The starting design is a nanobody of 117 residues, modelled against a bacterial globin domain-containing protein. Residues are numbered sequentially along each chain, not by an antibody scheme.

Target sequence: MSPDTTTHVQTSWEKIKPISEQAAQLFYGRLFEVYPEVRPMFKGDMKAQGRMLMAILSNAVDSLNKLEAIVQPVKNMGARHAGYGVNPGDYDKVAAALLWTLGQGLGDDFTPEVKAAWVEVYTLLADTMQAGAAEQAV

Starting nanobody: QWQLVESGGGLVQAGGSLRLSCTASGFAFELYVMGWYRQTAGNEREWVAFITGGGDADYADSVKGRFTISRDNAKNTVYLQMNSLKPEDTAVYYCAANEGIFAPPSWGQGTPVTVSS

All three binding loops meet a largely helical surface. In CDR1, A28 and L31 rest on target P73, and E30 pairs with target K66. In CDR2, F50 lies against target R51 and M52, while D56 and D58 form salt bridges with target K17 and R51, respectively. Both loops make backbone hydrogen bonds to target N59. In CDR3, E99 pairs with target R80, and I101 and F102 reach a hydrophobic patch around target F42.

All structures and effects on binding described here are computed, not measured. Each mutant is built on and compared with the best design so far, called the template.

## L31Q

L31Q is predicted to be harmful. Glutamine keeps this CDR1 position's backbone hydrogen bond to target N59 and its contact with P73, and also reaches target I70. A polar amide probably suits these nonpolar neighbours less well than leucine, which is retained.

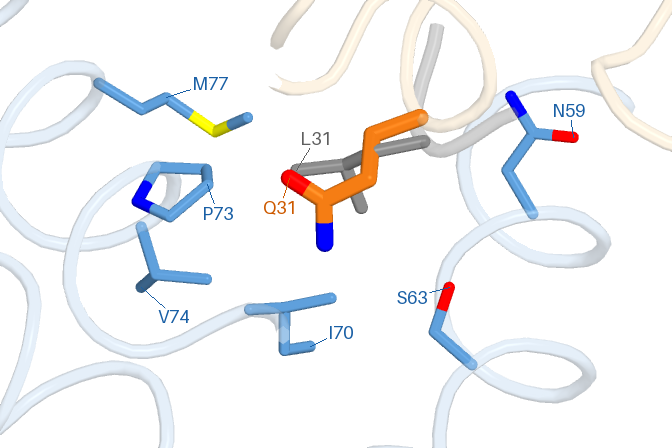
L31Q near target N59, I70 and P73, with the old side chain gray, the new one orange and target residues blue. In every panel, a dashed line is a polar contact in that particular model; some don't hold up in repeat predictions, and the text doesn't count them.

## D58E

Predicted affinity is essentially unchanged by D58E. The CDR2 aspartate forms a salt bridge with target R51, whereas the longer glutamate only grazes it. This suggests that the bridge contributes little. The template stays as it is.

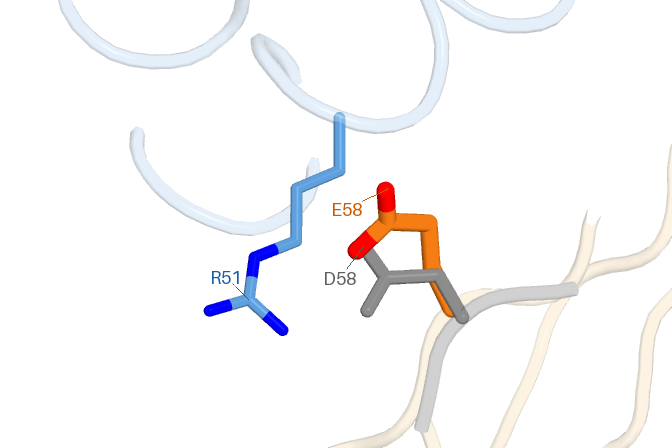
D58E beside target R51.

## D56S

D56S is predicted to be harmless, though it brings no gain and is not kept. Serine gives up the salt bridge from CDR2 to target K17 and finds no stable partner, so this charge pair also appears dispensable.

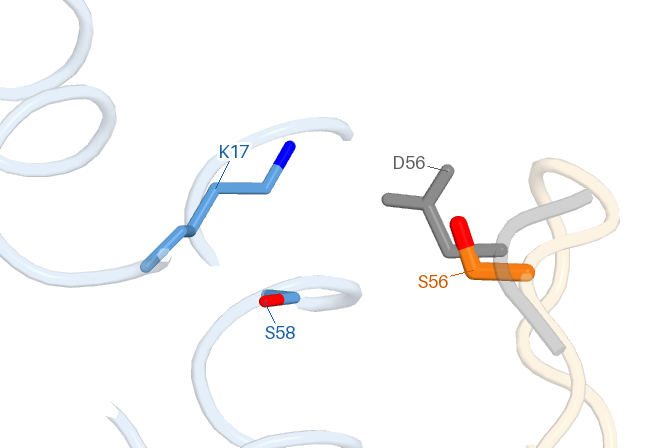
D56S with target K17 and S58.

## E30Q+T52L

The pair E30Q+T52L is computed to be unfavorable and is set aside. Binder Q30 loses the salt bridge to target K66, and the larger L52 in CDR2 lies against target S58 and N59 instead of A55. Binder D56 also parts from target K17, while framework E44 approaches the like-charged target D45. Either mutation could be responsible.

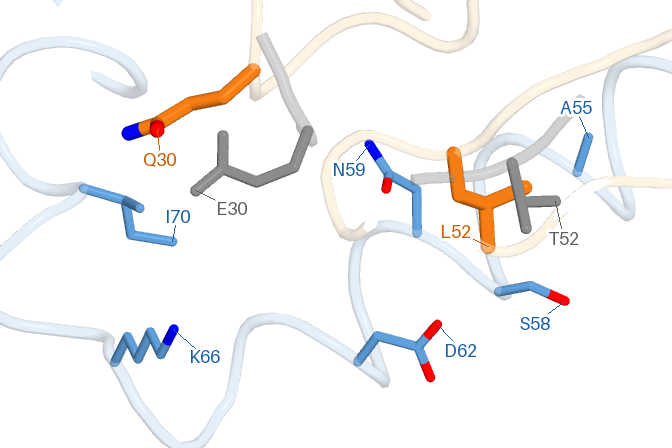
E30Q+T52L among target A55, S58, N59 and K66.

## A28P

A28P is computed to be neutral. Proline rests on target P73 as alanine does, and binder V33 picks up a contact with target N59. This part of CDR1 seems to tolerate a rigid ring without benefiting from it, and alanine stays.

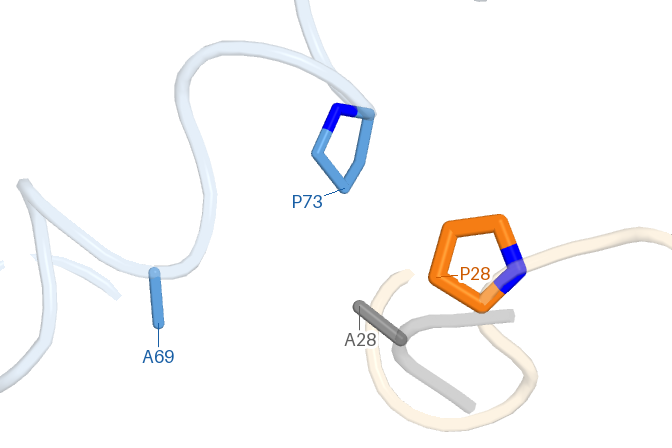
A28P near target A69 and P73.

## A28D+F50Q

Predicted affinity increases with A28D+F50Q, which becomes the template. Binder D28 still touches target P73 and adds a salt bridge to R80. In CDR2, Q50 only brushes target R51 and M52, where the phenyl ring had packed. Elsewhere, binder E99 gains a hydrogen bond to target Y84, and binder D58 loses its bridge to target R51. A second carboxylate at R80 is a plausible source of the gain, but neither mutation is tested alone.

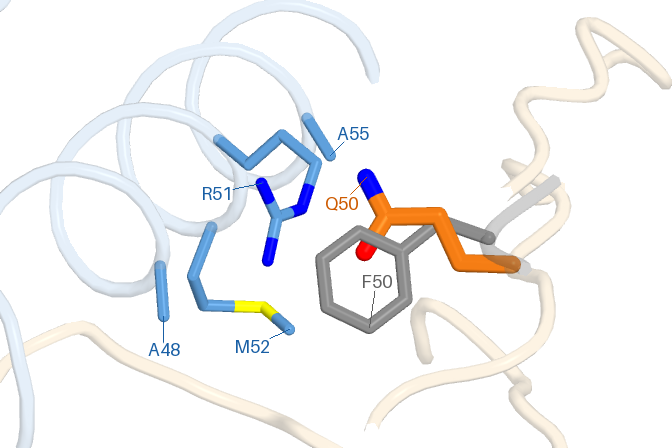
F50Q beside target R51, M52 and A55.

## D28P+E30H

D28P+E30H is predicted to be very harmful and is discarded. Binder P28 keeps the contact with target P73 but cannot pair with R80, and binder H30 loses the bridge to target K66. CDR1 thus gives up both acidic side chains facing basic partners. Since proline was tolerated in place of alanine, lost charge is a likelier cause than the ring itself.

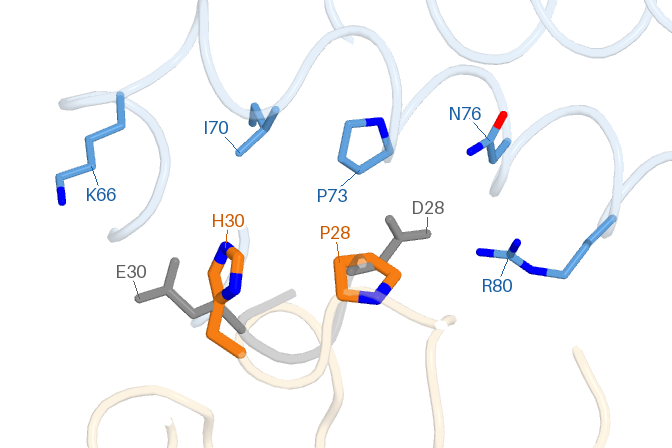
D28P+E30H with target K66, P73 and R80.

## L31W+G100Y

With L31W+G100Y, predicted affinity decreases sharply. In the template, which is retained, L31 fits against target P73 and M77, and G100 in CDR3 lies close to target I56 and H81. The mutant cannot be placed reliably, so its contacts are unknown. The large rings may lack room, or CDR3 may need glycine's flexibility.

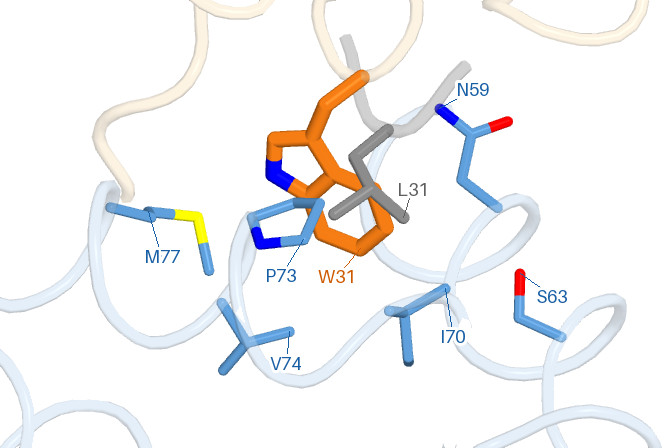
L31W near target N59, P73 and M77.

## L31M+F102M

L31M+F102M is predicted to be harmless but no better, and is not carried forward. Binder M31 reproduces leucine's contacts with target N59, P73 and M77. In CDR3, M102 occupies much the same patch as phenylalanine, exchanging target F42 for Y91. Both sites appear to accept a flexible hydrophobic substitute.

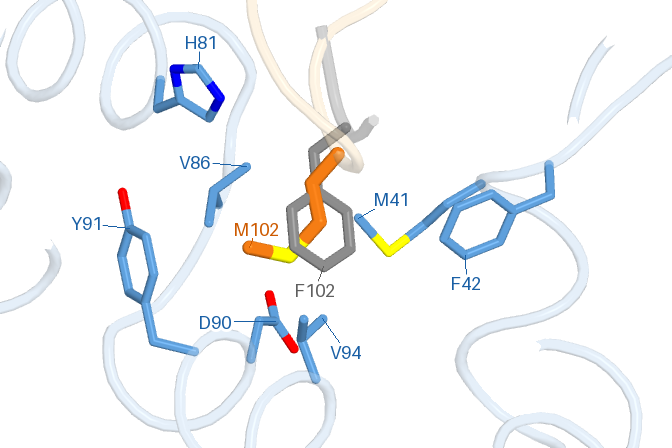
F102M among target M41, F42, V86, Y91 and V94.

## G53S+A103L

G53S+A103L is computed to be favorable, and both mutations enter the template. In CDR2, serine keeps the backbone hydrogen bond to target N59 and adds one through its side chain. In CDR3, where alanine reached only target Y84, leucine also covers R80 and H81. Binder F102 trades target D90 for H81, and binder E99 loses its hydrogen bond to target Y84. The new polar bond, the fuller packing or both may explain the gain.

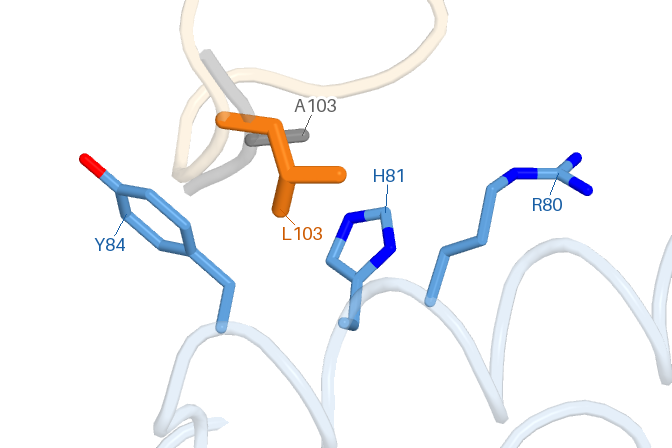
A103L against target R80, H81 and Y84.

## Y32R+L103F

Y32R+L103F is computed to be strongly unfavorable and is rejected. In the template, Y32 of CDR1 hydrogen-bonds to target R80, and L103 lies against target R80, H81 and Y84. No trustworthy arrangement emerges for the mutant. Repulsion between the new arginine and target R80 is one possible cause, and a poor fit of the rigid phenyl ring is another.

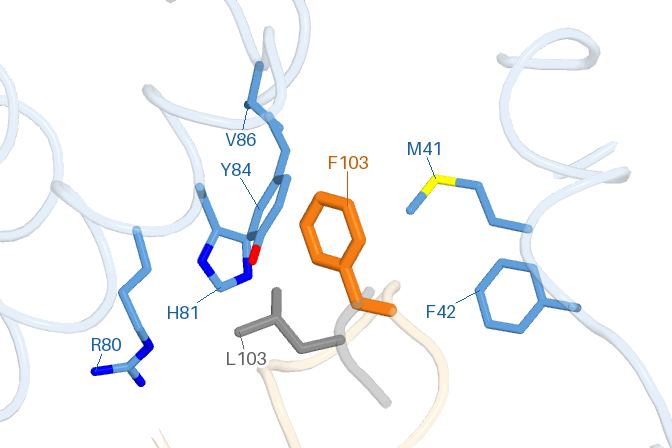
L103F near target R80, H81 and Y84.

## N98Q

Predicted affinity decreases with N98Q, so asparagine stays. Both amides contact target M52, leaving no obvious local explanation. The longer CDR3 side chain may nudge the wider interface, since binder E30 loses its bridge to target K66 and binder F102 moves from target H81 back to D90.

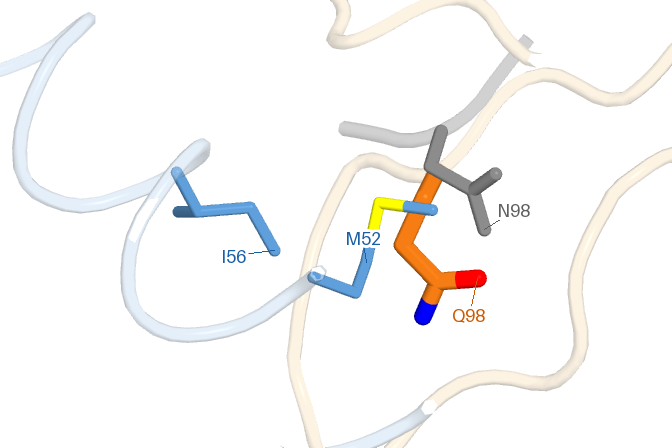
N98Q beside target M52 and I56.

## S53T+E99D

S53T+E99D is predicted to be severely harmful and is not kept. The template's S53 hydrogen-bonds to target N59, while its E99 lies along target M77 and pairs with R80. The mutant's placement is too uncertain to assign contacts. Aspartate may be too short to reach the arginine in the same way, or threonine's extra methyl may crowd target N59.

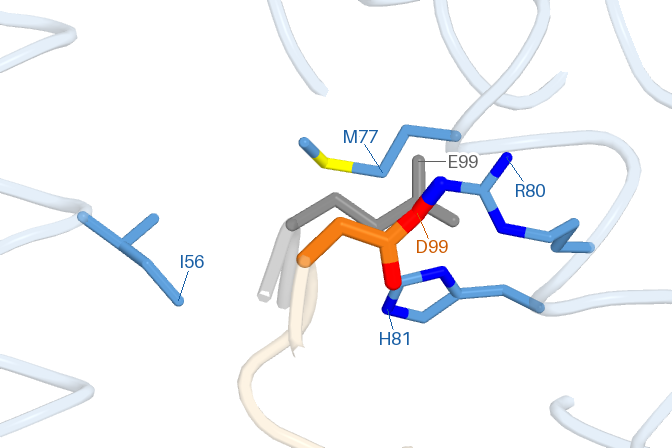
E99D with target M77, R80 and H81.

## E30I

E30I is predicted to be helpful and joins the template. Isoleucine gives up the salt bridge to target K66 and only skims N59, K66 and I70, while neighbouring binder L31 regains contact with target M77. The bridge is evidently not required, which points to D28 as the more important loss in D28P+E30H. Isoleucine's own contacts do not explain the gain, though CDR1 may settle better around it.

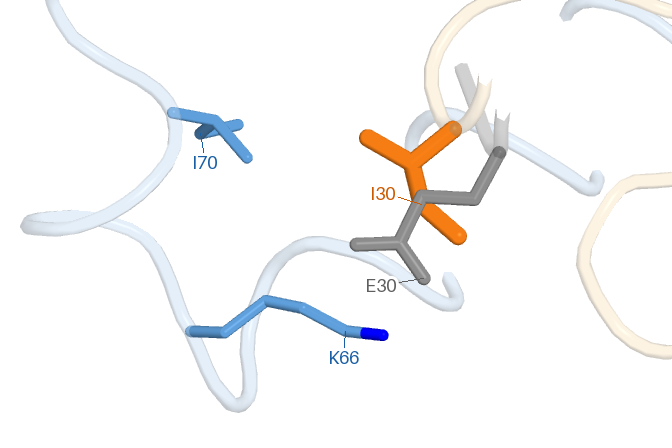
E30I near target K66 and I70.

## S53R+P104G

The combination S53R+P104G is computed to be unfavorable and is dropped. Binder R53 loses serine's side-chain hydrogen bond to target N59 but keeps the backbone bond and gains a salt bridge with target D62. In CDR3, G104 loses proline's contact with target Y84, and L103 comes away from target R80. A loosened CDR3 may outweigh the new bridge, although the arginine could also carry a cost.

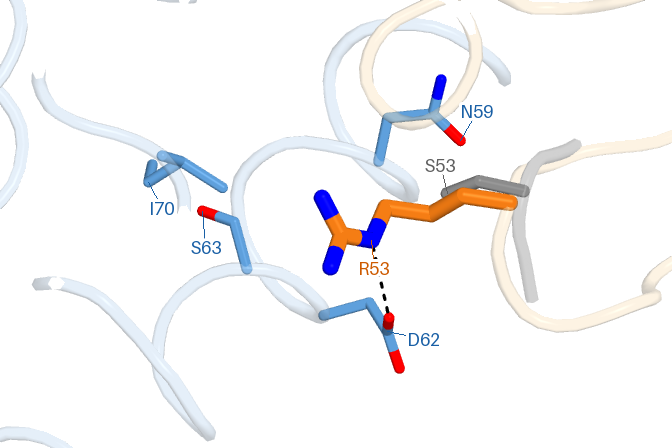
S53R beside target N59, D62 and S63.

## I30R

Predicted affinity decreases with I30R, and isoleucine is retained. Arginine likewise makes only glancing contacts with target N59, K66 and I70, but brings a positive charge near that lysine. Binder D28 also loses its bridge to target R80, suggesting that repulsion disturbs CDR1.

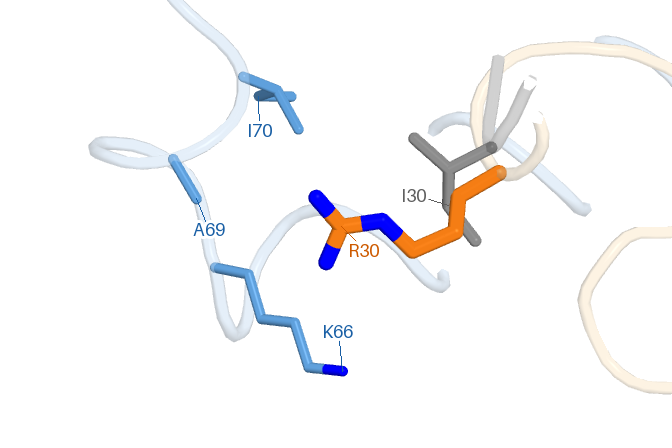
I30R with target K66, A69 and I70.

## L103Y

L103Y is predicted to be very harmful, so leucine stays. Where leucine spans target R80, H81 and Y84, tyrosine touches only Y84. This CDR3 site seems to suit a branched aliphatic side chain better than an aromatic ring, consistent with the result for Y32R+L103F.

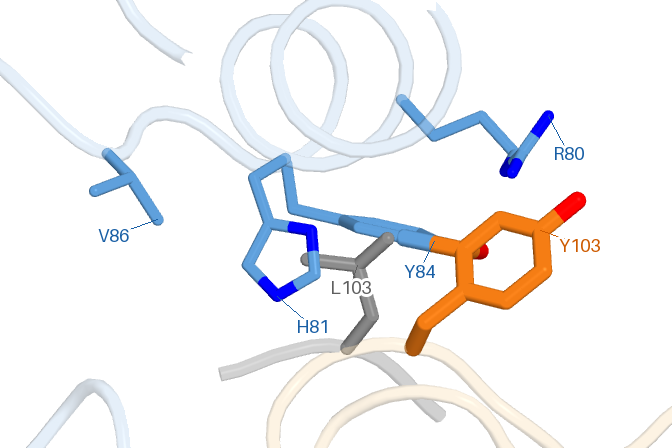
L103Y beside target R80, H81 and Y84.

## D28R+E99G

D28R+E99G is computed to be highly unfavorable and is not adopted. Both salt bridges to target R80 disappear. Binder R28 merely grazes target Q72 and N76, and binder G99 offers only a backbone hydrogen bond to R80. The nanobody shifts, and its L31 leaves target V74 and M77. The acids probably help anchor the complex, though their separate shares are unresolved.

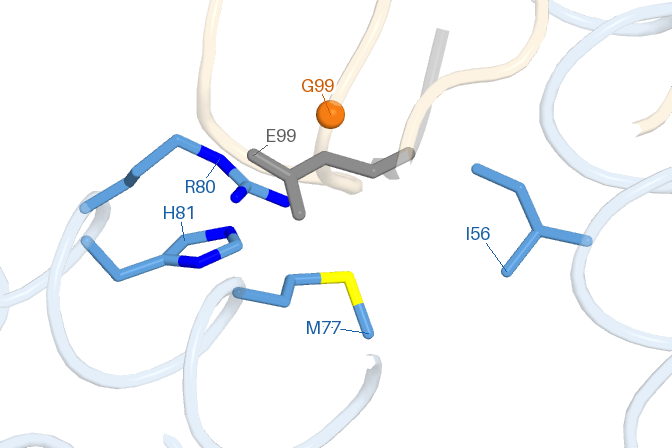
E99G near target M77, R80 and H81.

## The final design and the target's preferences

The best design is A28D+E30I+F50Q+G53S+A103L. Its interface is modelled with confidence, and its predicted binding is far better than that of the starting nanobody.

Final sequence: QWQLVESGGGLVQAGGSLRLSCTASGFDFILYVMGWYRQTAGNEREWVAQITSGGDADYADSVKGRFTISRDNAKNTVYLQMNSLKPEDTAVYYCAANEGIFLPPSWGQGTPVTVSS

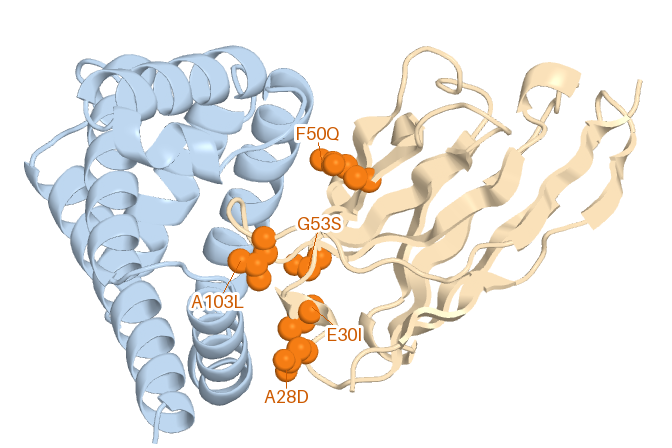
The final complex, with the target pale blue, the binder pale orange and side chains that differ from the start as orange spheres.

The predictions favor a binder that surrounds target R80, with acidic side chains at binder positions 28 and 99, a hydrogen-bonding tyrosine at 32, and a leucine at 103 that also covers target H81 and Y84. Binder P104 extends the contact with Y84. Hydrophobic side chains carry much of the rest: binder I101 and F102 occupy the patch around target F42, and binder L31 meets target P73, V74 and M77. Methionine is tolerated at 31 and 102. A small serine at binder position 53 suits target N59, and isoleucine is preferred to glutamate or arginine at 30. Salt bridges to target K17, R51 and K66 appear dispensable.

On the binder, the predictions argue against glutamine at 31 or 98, arginine at 30 and tyrosine at 103. With less certainty, because the mutations came in pairs, they also disfavor large rings at 31 and 100, arginine at 32, glycine at 104, and removing or shortening the acids that hold target R80.